Designing a minibinder for sporulation protein YqfC

The target is sporulation protein YqfC from Lachnospiraceae.

Target sequence: MQNGLEQAKNHIADSAQIPKDVSMGMPILTITGDSELCVENYRRILEYTSERIRIQTRTGYIKIDGNRLTIIYYSNDDMKIIGKIGTIEYQ

Starting binder sequence: MIKINLKDILKDDPEEYKKKLIKLLEENGMTVEKFNIHEDDDNVYFQILAVDKNGEFLLIKIKVKR

Structure prediction before any mutation:
Amino acid sequence: MQNGLEQAKNHIADSAQIPKDVSMGMPILTITGDSELCVENYRRILEYTSERIRIQTRTGYIKIDGNRLTIIYYSNDDMKIIGKIGTIEYQ
Amino acid sequence: MIKINLKDILKDDPEEYKKKLIKLLEENGMTVEKFNIHEDDDNVYFQILAVDKNGEFLLIKIKVKR
Repeated sequence: MQNGLEQAKNHIADSAQIPKDVSMGMPILTITGDSELCVENYRRILEYTSERIRIQTRTGYIKIDGNRLTIIYYSNDDMKIIGKIGTIEYQ
Repeated sequence: MIKINLKDILKDDPEEYKKKLIKLLEENGMTVEKFNIHEDDDNVYFQILAVDKNGEFLLIKIKVKR
């Protein structure tokens, strides 16, 4: 079923409808325009160049193609990529 | 394989892009559990909760300027 348009505050309410133990560990991709990507709950970085970043998650693999790609921070579970992002592929 | 092309995300009306993205996800074996669109004066926000054929969840959030 598809929902219609909702306000930003309903995004939080919809996310709260998923029990936290079900949502724990799921990959989360947060894309801002074509310039920023945050990946939550990744496992490891498989490839890192200025044109391509490949990331392993529990559910699969993410490939980011673009230009001037930089990982500006990362932790055990989270990372933020900046640059010119052309495509994001989930495999 | 799911490929999201960020250059095209706001060329269409948000509801038309929603239809295209759902079709792309379903063609690649995923089920879309929720797909919310929200707009304010400056931005369009997409939130997609999808489940793959193995039952694993993926949450995609997209924020773009109008």

All structures and changes in binding described here come from a model's predictions for each variant, not from measurement.

Problem: Binder I60, in the fourth strand, only grazes target L29 and I31. What does I60R do?

Solution: It is predicted to be severely damaging, and the starting design remains the incumbent. The binder can no longer be placed reliably on the target. A long, charged side chain probably cannot fit among these nonpolar neighbours.

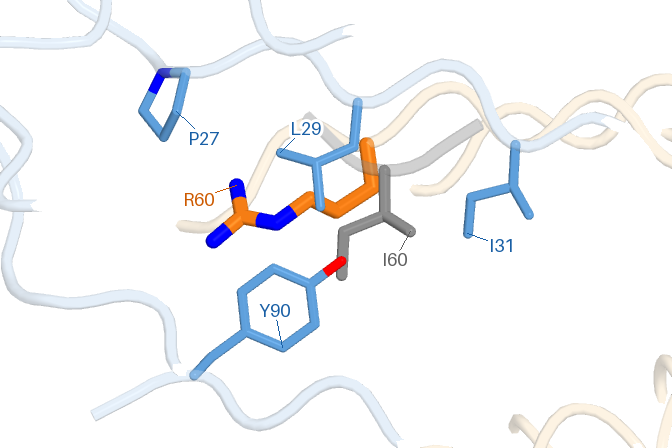
Binder edit I60R, with the old side chain in gray, the new one in orange, and target P27, L29, I31 and Y90 in blue. Throughout, dashed lines are the polar contacts of just the one model drawn; the description keeps to bonds found in a majority of the models.

Problem: Binder L6, in the first helix, rests against target I31, D34 and I85 and hydrogen-bonds to G86 through the backbone. Binder N43 has no stable target contact. How do L6I and N43F fare?

Solution: The variant ranks better and becomes the incumbent. I6 gives up target I31 but adds packing against G86, while binder N5 settles against target T87. The branching of isoleucine may suit this site, although N43F could contribute indirectly.

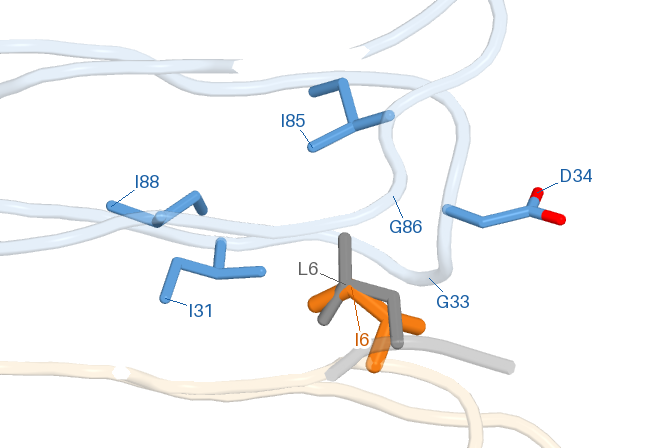
Binder L6I among target I31, D34, I85 and G86.

Problem: Binder L49, in the third strand, touches target M26. Binder K63, in the fourth, lies against target T32 and pairs with the backbone of I31 and G33. What follows from L49N with K63E?

Solution: The pair ranks far worse and is dropped. E63 keeps the lysine's contacts, but N49 loses touch with the target, and packing falls away at binder I2 and N5. Either the lost hydrophobic contact or the reversed charge could be responsible.

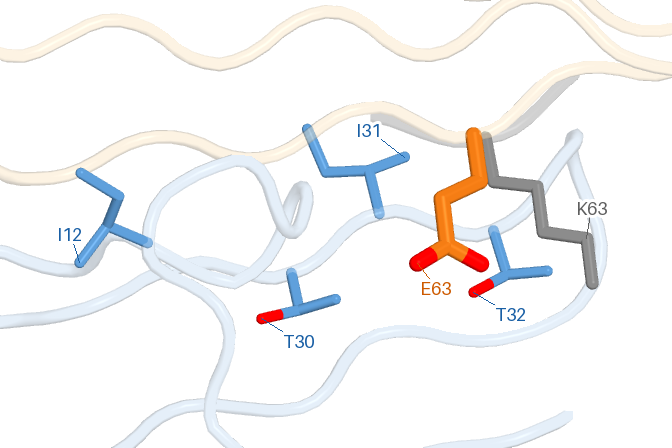
Binder K63E near target T30, I31 and T32.

Problem: Binder F57, in the fourth strand, covers target V22 and shares target M26 with binder L49. What happens with L49A and F57P?

Solution: The predicted damage is large, so the incumbent stays. A49 makes no lasting contact, and P57 reaches only target M26. Smaller side chains probably leave this hydrophobic patch less covered, and proline may also strain the strand.

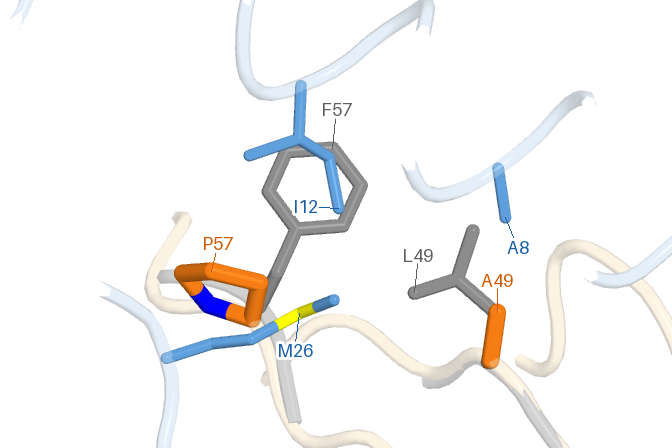
Binder F57P and L49A near target A8, I12 and M26, with the old binder overlaid on the new pose.

Problem: Binder K61 forms backbone hydrogen bonds with target L29 and I31 and leans on T30. How does K61V compare?

Solution: It ranks far worse and is discarded. V61 retains all those contacts, so they do not explain the result. Valine generally suits strands, but lysine's reach or charge may matter more here.

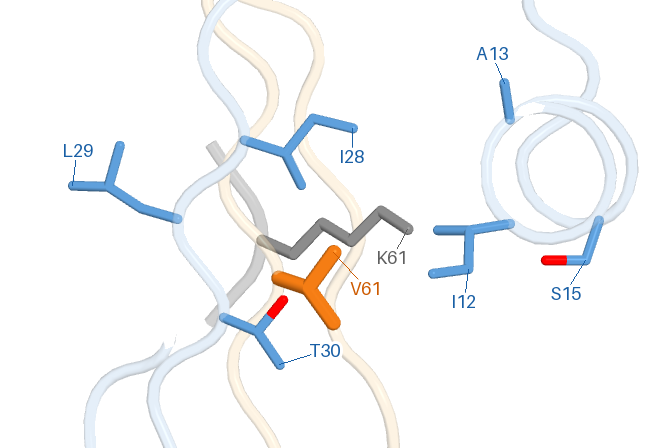
Binder K61V beside target I12, I28, L29 and T30.

Problem: Binder L59 sits against target M26 and I28 while its backbone pairs with P27 and L29. What is the effect of L59F?

Solution: The edit is predicted to be damaging, and leucine stays. F59 keeps these contacts and reaches target I12, while binder L10 meets target D34. The ring may fit less comfortably despite touching more of the target.

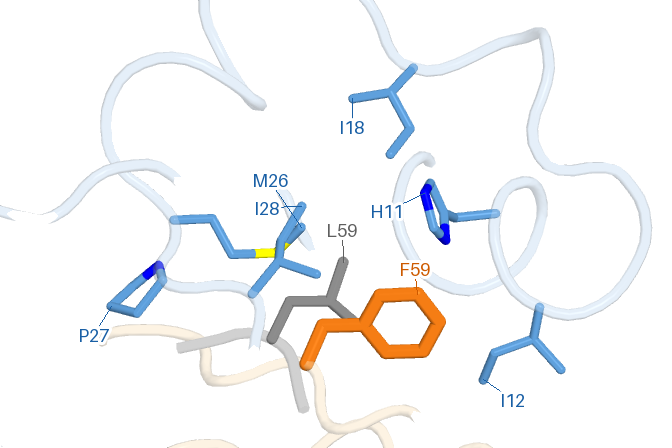
Binder L59F among target I12, M26, P27 and I28.

Problem: Binder D52, in the third strand, brushes target T59, and binder I62, in the fourth, contacts target I31. Where do D52I and I62L leave the design?

Solution: It ranks far worse, and neither edit is kept. Both positions retain their contacts, binder K61 gains target I28, and binder N5 loses target T87. These small changes give no clear explanation, and neither edit can be singled out.

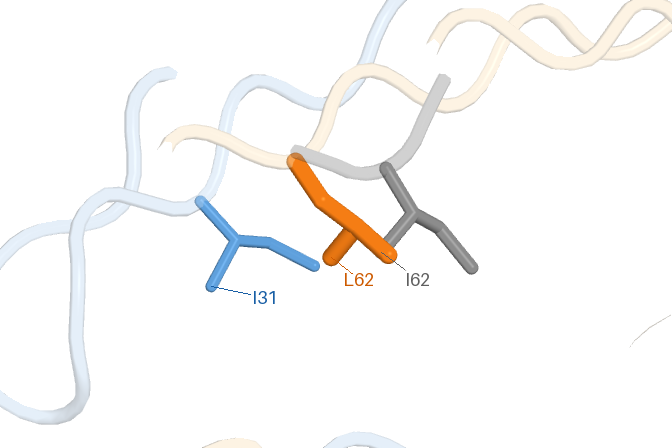
Binder I62L beside target I31.

Problem: Binder E56, in the fourth strand, forms a salt bridge with target R58 and touches T59. Binder K63 runs along target I31, T32 and G33. What do E56K and K63R bring?

Solution: Together they are predicted to be strongly damaging, so the incumbent holds. R63 adds a hydrogen bond to target T32, but K56 puts a positive charge beside target R58. Exchanging attraction for repulsion is a plausible cause, though the edits are not separated.

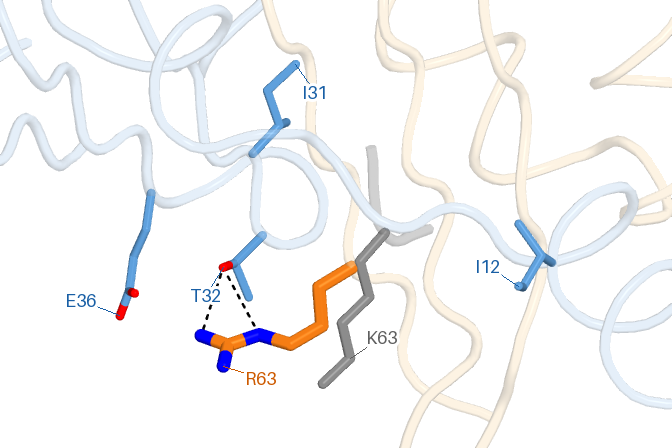
Binder K63R near target I31, T32 and E36.

Problem: Binder K34, in the second strand, skims target Q17 and I18, and binder L58 nestles against target P27 and Y90. How does the variant with K34N and L58P rank?

Solution: Far worse, and it is set aside. N34 has no stable contact, and the binder shifts. P58 adds target L29 and binder F57 trades target M26 for Y90, while binder I2 loses its packing there. Proline, which lacks a backbone NH, may distort the pairing strand.

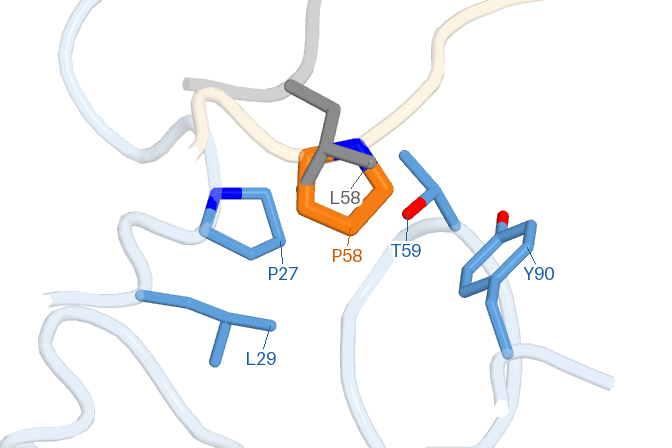
Binder L58P among target P27, L29, T59 and Y90.

Problem: Binder F57 contacts target V22 and M26, and binder K61 lines target L29, T30 and I31. What if F57P and K61V are combined?

Solution: The variant ranks worse and is not kept, though it falls less than K61V alone. P57 loses target V22, V61 keeps its contacts, and packing loosens at binder M1, I2 and N5. In the altered pose, binder E33 forms a salt bridge with target K9, which may partly compensate.

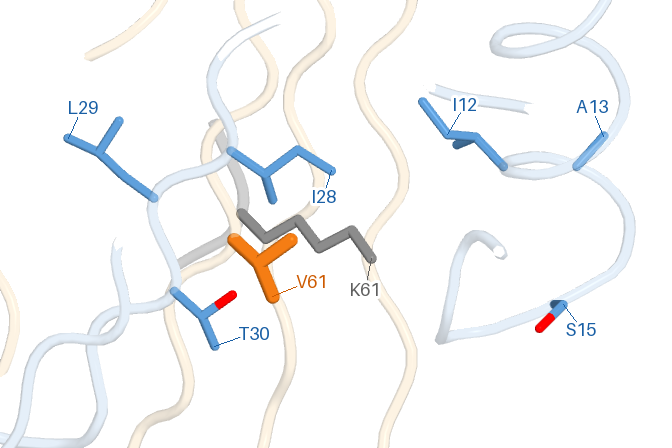
Binder K61V near target I28, L29 and T30.

Problem: Binder I2, in the first strand, meets target Y90 through both packing and a backbone hydrogen bond. Binder Q47, in the third, has no regular target partner. What comes of I2R and Q47R?

Solution: Heavy damage is predicted, and both are rejected. R2 loses the hydrogen bond and only grazes target I88 to Y90, R47 brushes target I18, and binder I6 leaves target I85. Arginine at position 2 may loosen the first strand from the target.

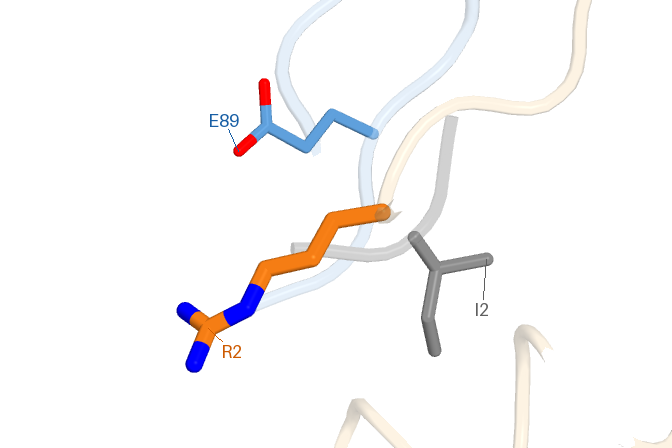
Binder I2R near target E89, with the old binder overlaid on the new pose.

Problem: Binder N5, in the first strand, lies against target T87. What does N5D change?

Solution: The edit is predicted to be advantageous and joins the incumbent. D5 still rests on target T87, so the contacts offer no explanation. Since the shape is nearly the same, the negative charge may be what helps.

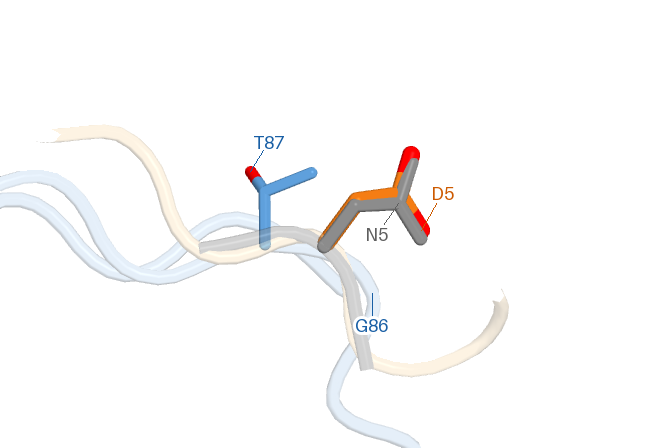
Binder N5D beside target G86 and T87.

Problem: Binder D5 now touches target T87, and binder L58 contacts target P27 and Y90. How do D5S and L58Q fare?

Solution: They rank worse, leaving the incumbent in place. S5 makes only glancing contact, and Q58 leaves both of leucine's partners. The binder moves, gaining packing at I4 and I6 but losing the salt bridge from its E56 to target R58. Leucine at 58 may help anchor the pose.

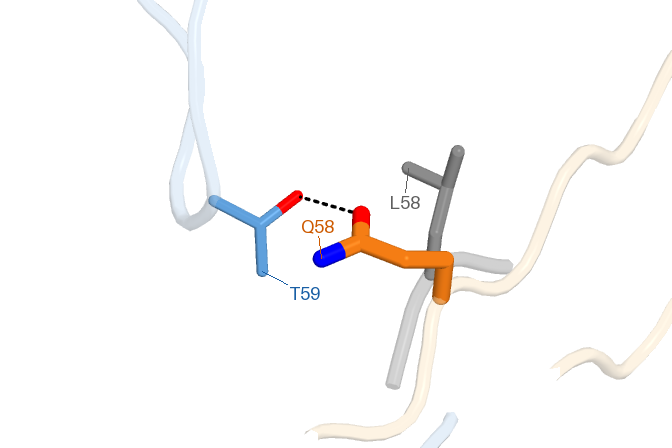
Binder L58Q near target T59, with the old binder overlaid on the new pose.

Problem: Binder M1, at the tip of the chain, touches target E89 and Q91, and binder K3 lies across target T87 and E89. What results from M1P and K3R?

Solution: This variant ranks better and takes over as incumbent. R3 forms a salt bridge with target E89, P1 makes only light contact, and binder K63 stops packing against target T32. The new charge pair is a likely contributor, but its effect cannot be separated from that of M1P.

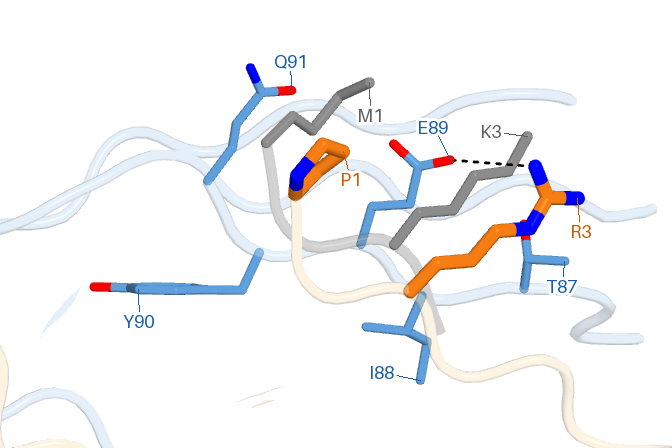
Binder K3R and M1P along target T87, E89, Y90 and Q91.

Problem: Binder I2 pairs with and leans on target Y90, while binder N36, in the second strand, has no persistent target contact. What about I2V with N36E?

Solution: The pair is predicted to be tolerated, with no gain to displace the incumbent. V2 loses packing against target Y90 but keeps the backbone hydrogen bond, which may be enough. E36 finds no stable partner.

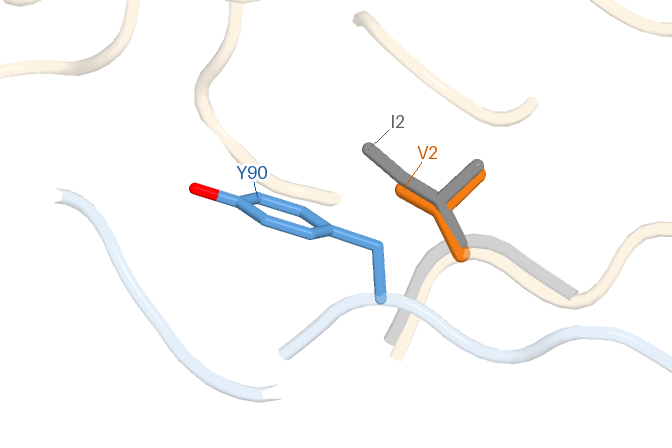
Binder I2V beside target Y90.

Problem: Binder I2 still rests on target Y90. What does I2V do alone?

Solution: It ranks about level, and isoleucine stays. Again the hydrogen bond survives without the packing, while binder M30 reaches target Y90 and binder K63 regains target T32. Backbone pairing seems to matter more here than isoleucine's extra carbon.

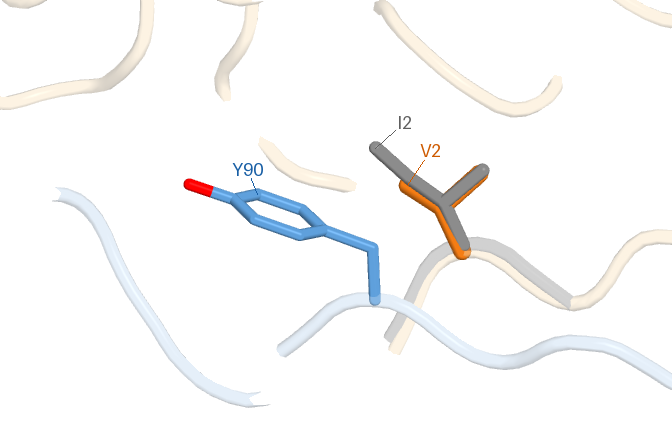
Binder I2V and target Y90.

Problem: Binder I2 contacts target Y90, and binder L59 sits on target M26 and I28. How do I2F and L59I compare with the incumbent?

Solution: They are predicted to be damaging and are dropped. Both residues keep their contacts, I59 adds target I18, and packing increases elsewhere, so no lost contact explains it. As with L59F, position 59 may prefer leucine's shape, although F2 could also be responsible.

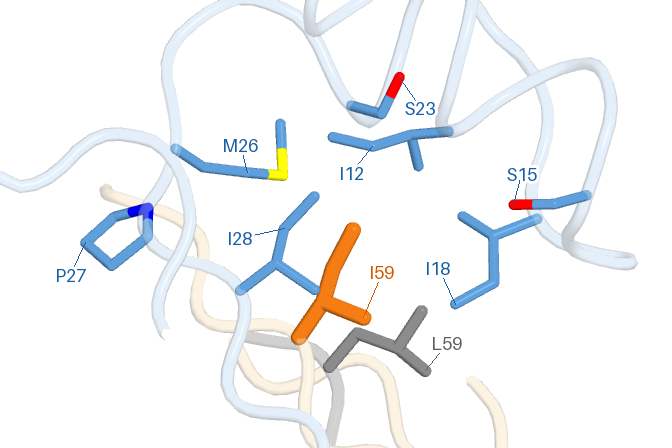
Binder L59I among target I18, M26, P27 and I28.

Problem: Binder N36 makes no lasting contact with the target. What happens with N36E by itself?

Solution: The ranking is essentially unchanged, and the incumbent stays. E36 also has no stable target partner, which probably explains why the added charge is tolerated.

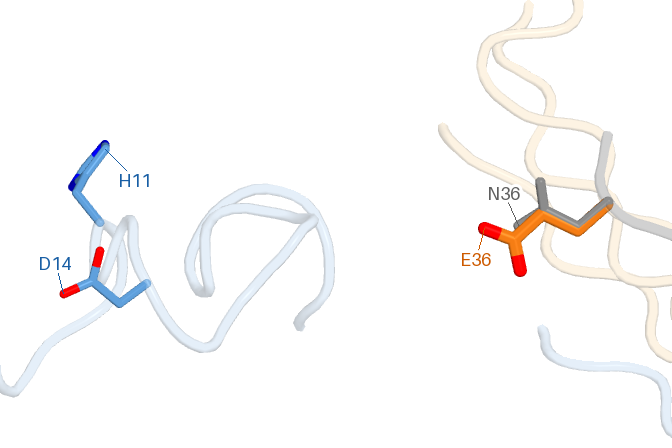
Binder N36E with target H11 and D14.

Problem: Binder E56 pairs its charge with target R58 and touches T59. What is the effect of E56N?

Solution: It is predicted to be tolerated, ranking about the same, and is not adopted. N56 loses the salt bridge but keeps target T59, and binder I4 gains target I31. The bridge appears dispensable, so the earlier fall with E56K and K63R may reflect repulsion or the edit at 63.

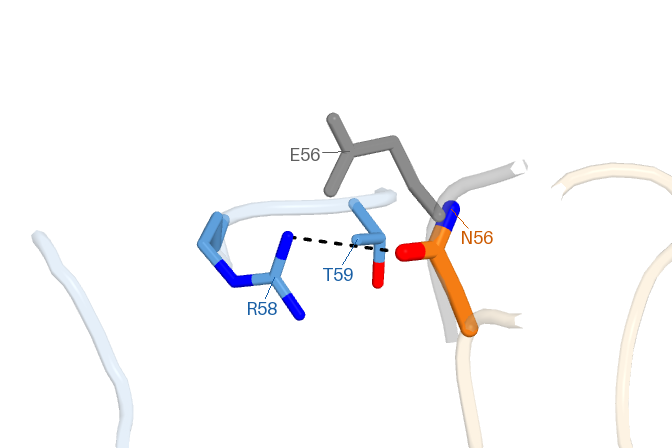
Binder E56N beside target R58 and T59.

The best design overall carries M1P, K3R, N5D, L6I and N43F. It ranks far better than the start, and its interface is predicted with confidence.

Final binder sequence: PIRIDIKDILKDDPEEYKKKLIKLLEENGMTVEKFNIHEDDDFVYFQILAVDKNGEFLLIKIKVKR

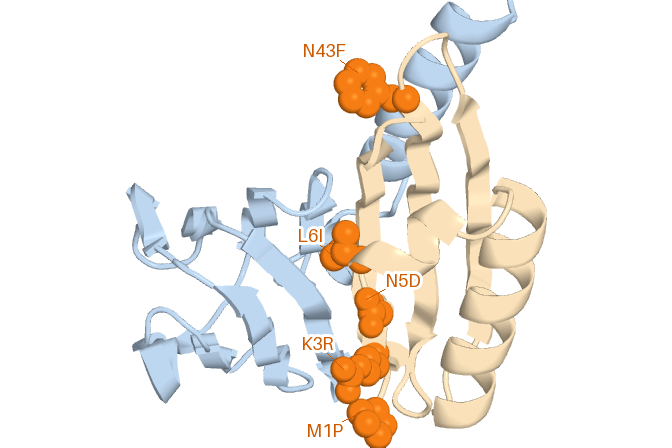
The final complex, with the target in pale blue, the binder in pale orange and the side chains that differ from the start as orange spheres.

What does this target want from a binder? The predictions favor backbone pairing along two target strands: binder I2, I4 and I6 with target Y90, I88 and G86, and binder L59, K61 and K63 with the target stretch from P27 to G33. Around that pairing they favor hydrophobic side chains at binder 49 and 57 to 60, facing target I18, V22, M26 to L29 and Y90, with leucine preferred at 59. At binder 61, lysine is favored over valine.

Near the binder's N-terminus, the predictions favor isoleucine or valine at 2 and aspartate at 5. Arginine at 3, opposite target E89, and isoleucine at 6 are favored too, though each is seen only with a companion edit. Binder 36 and 56 accept either asparagine or glutamate.

The predictions argue against arginine at binder 60. With less certainty, because the edits come in pairs, they also disfavor proline in the fourth strand, small or polar residues at 49, glutamine at 58, arginine at 2, and a positive charge facing target R58.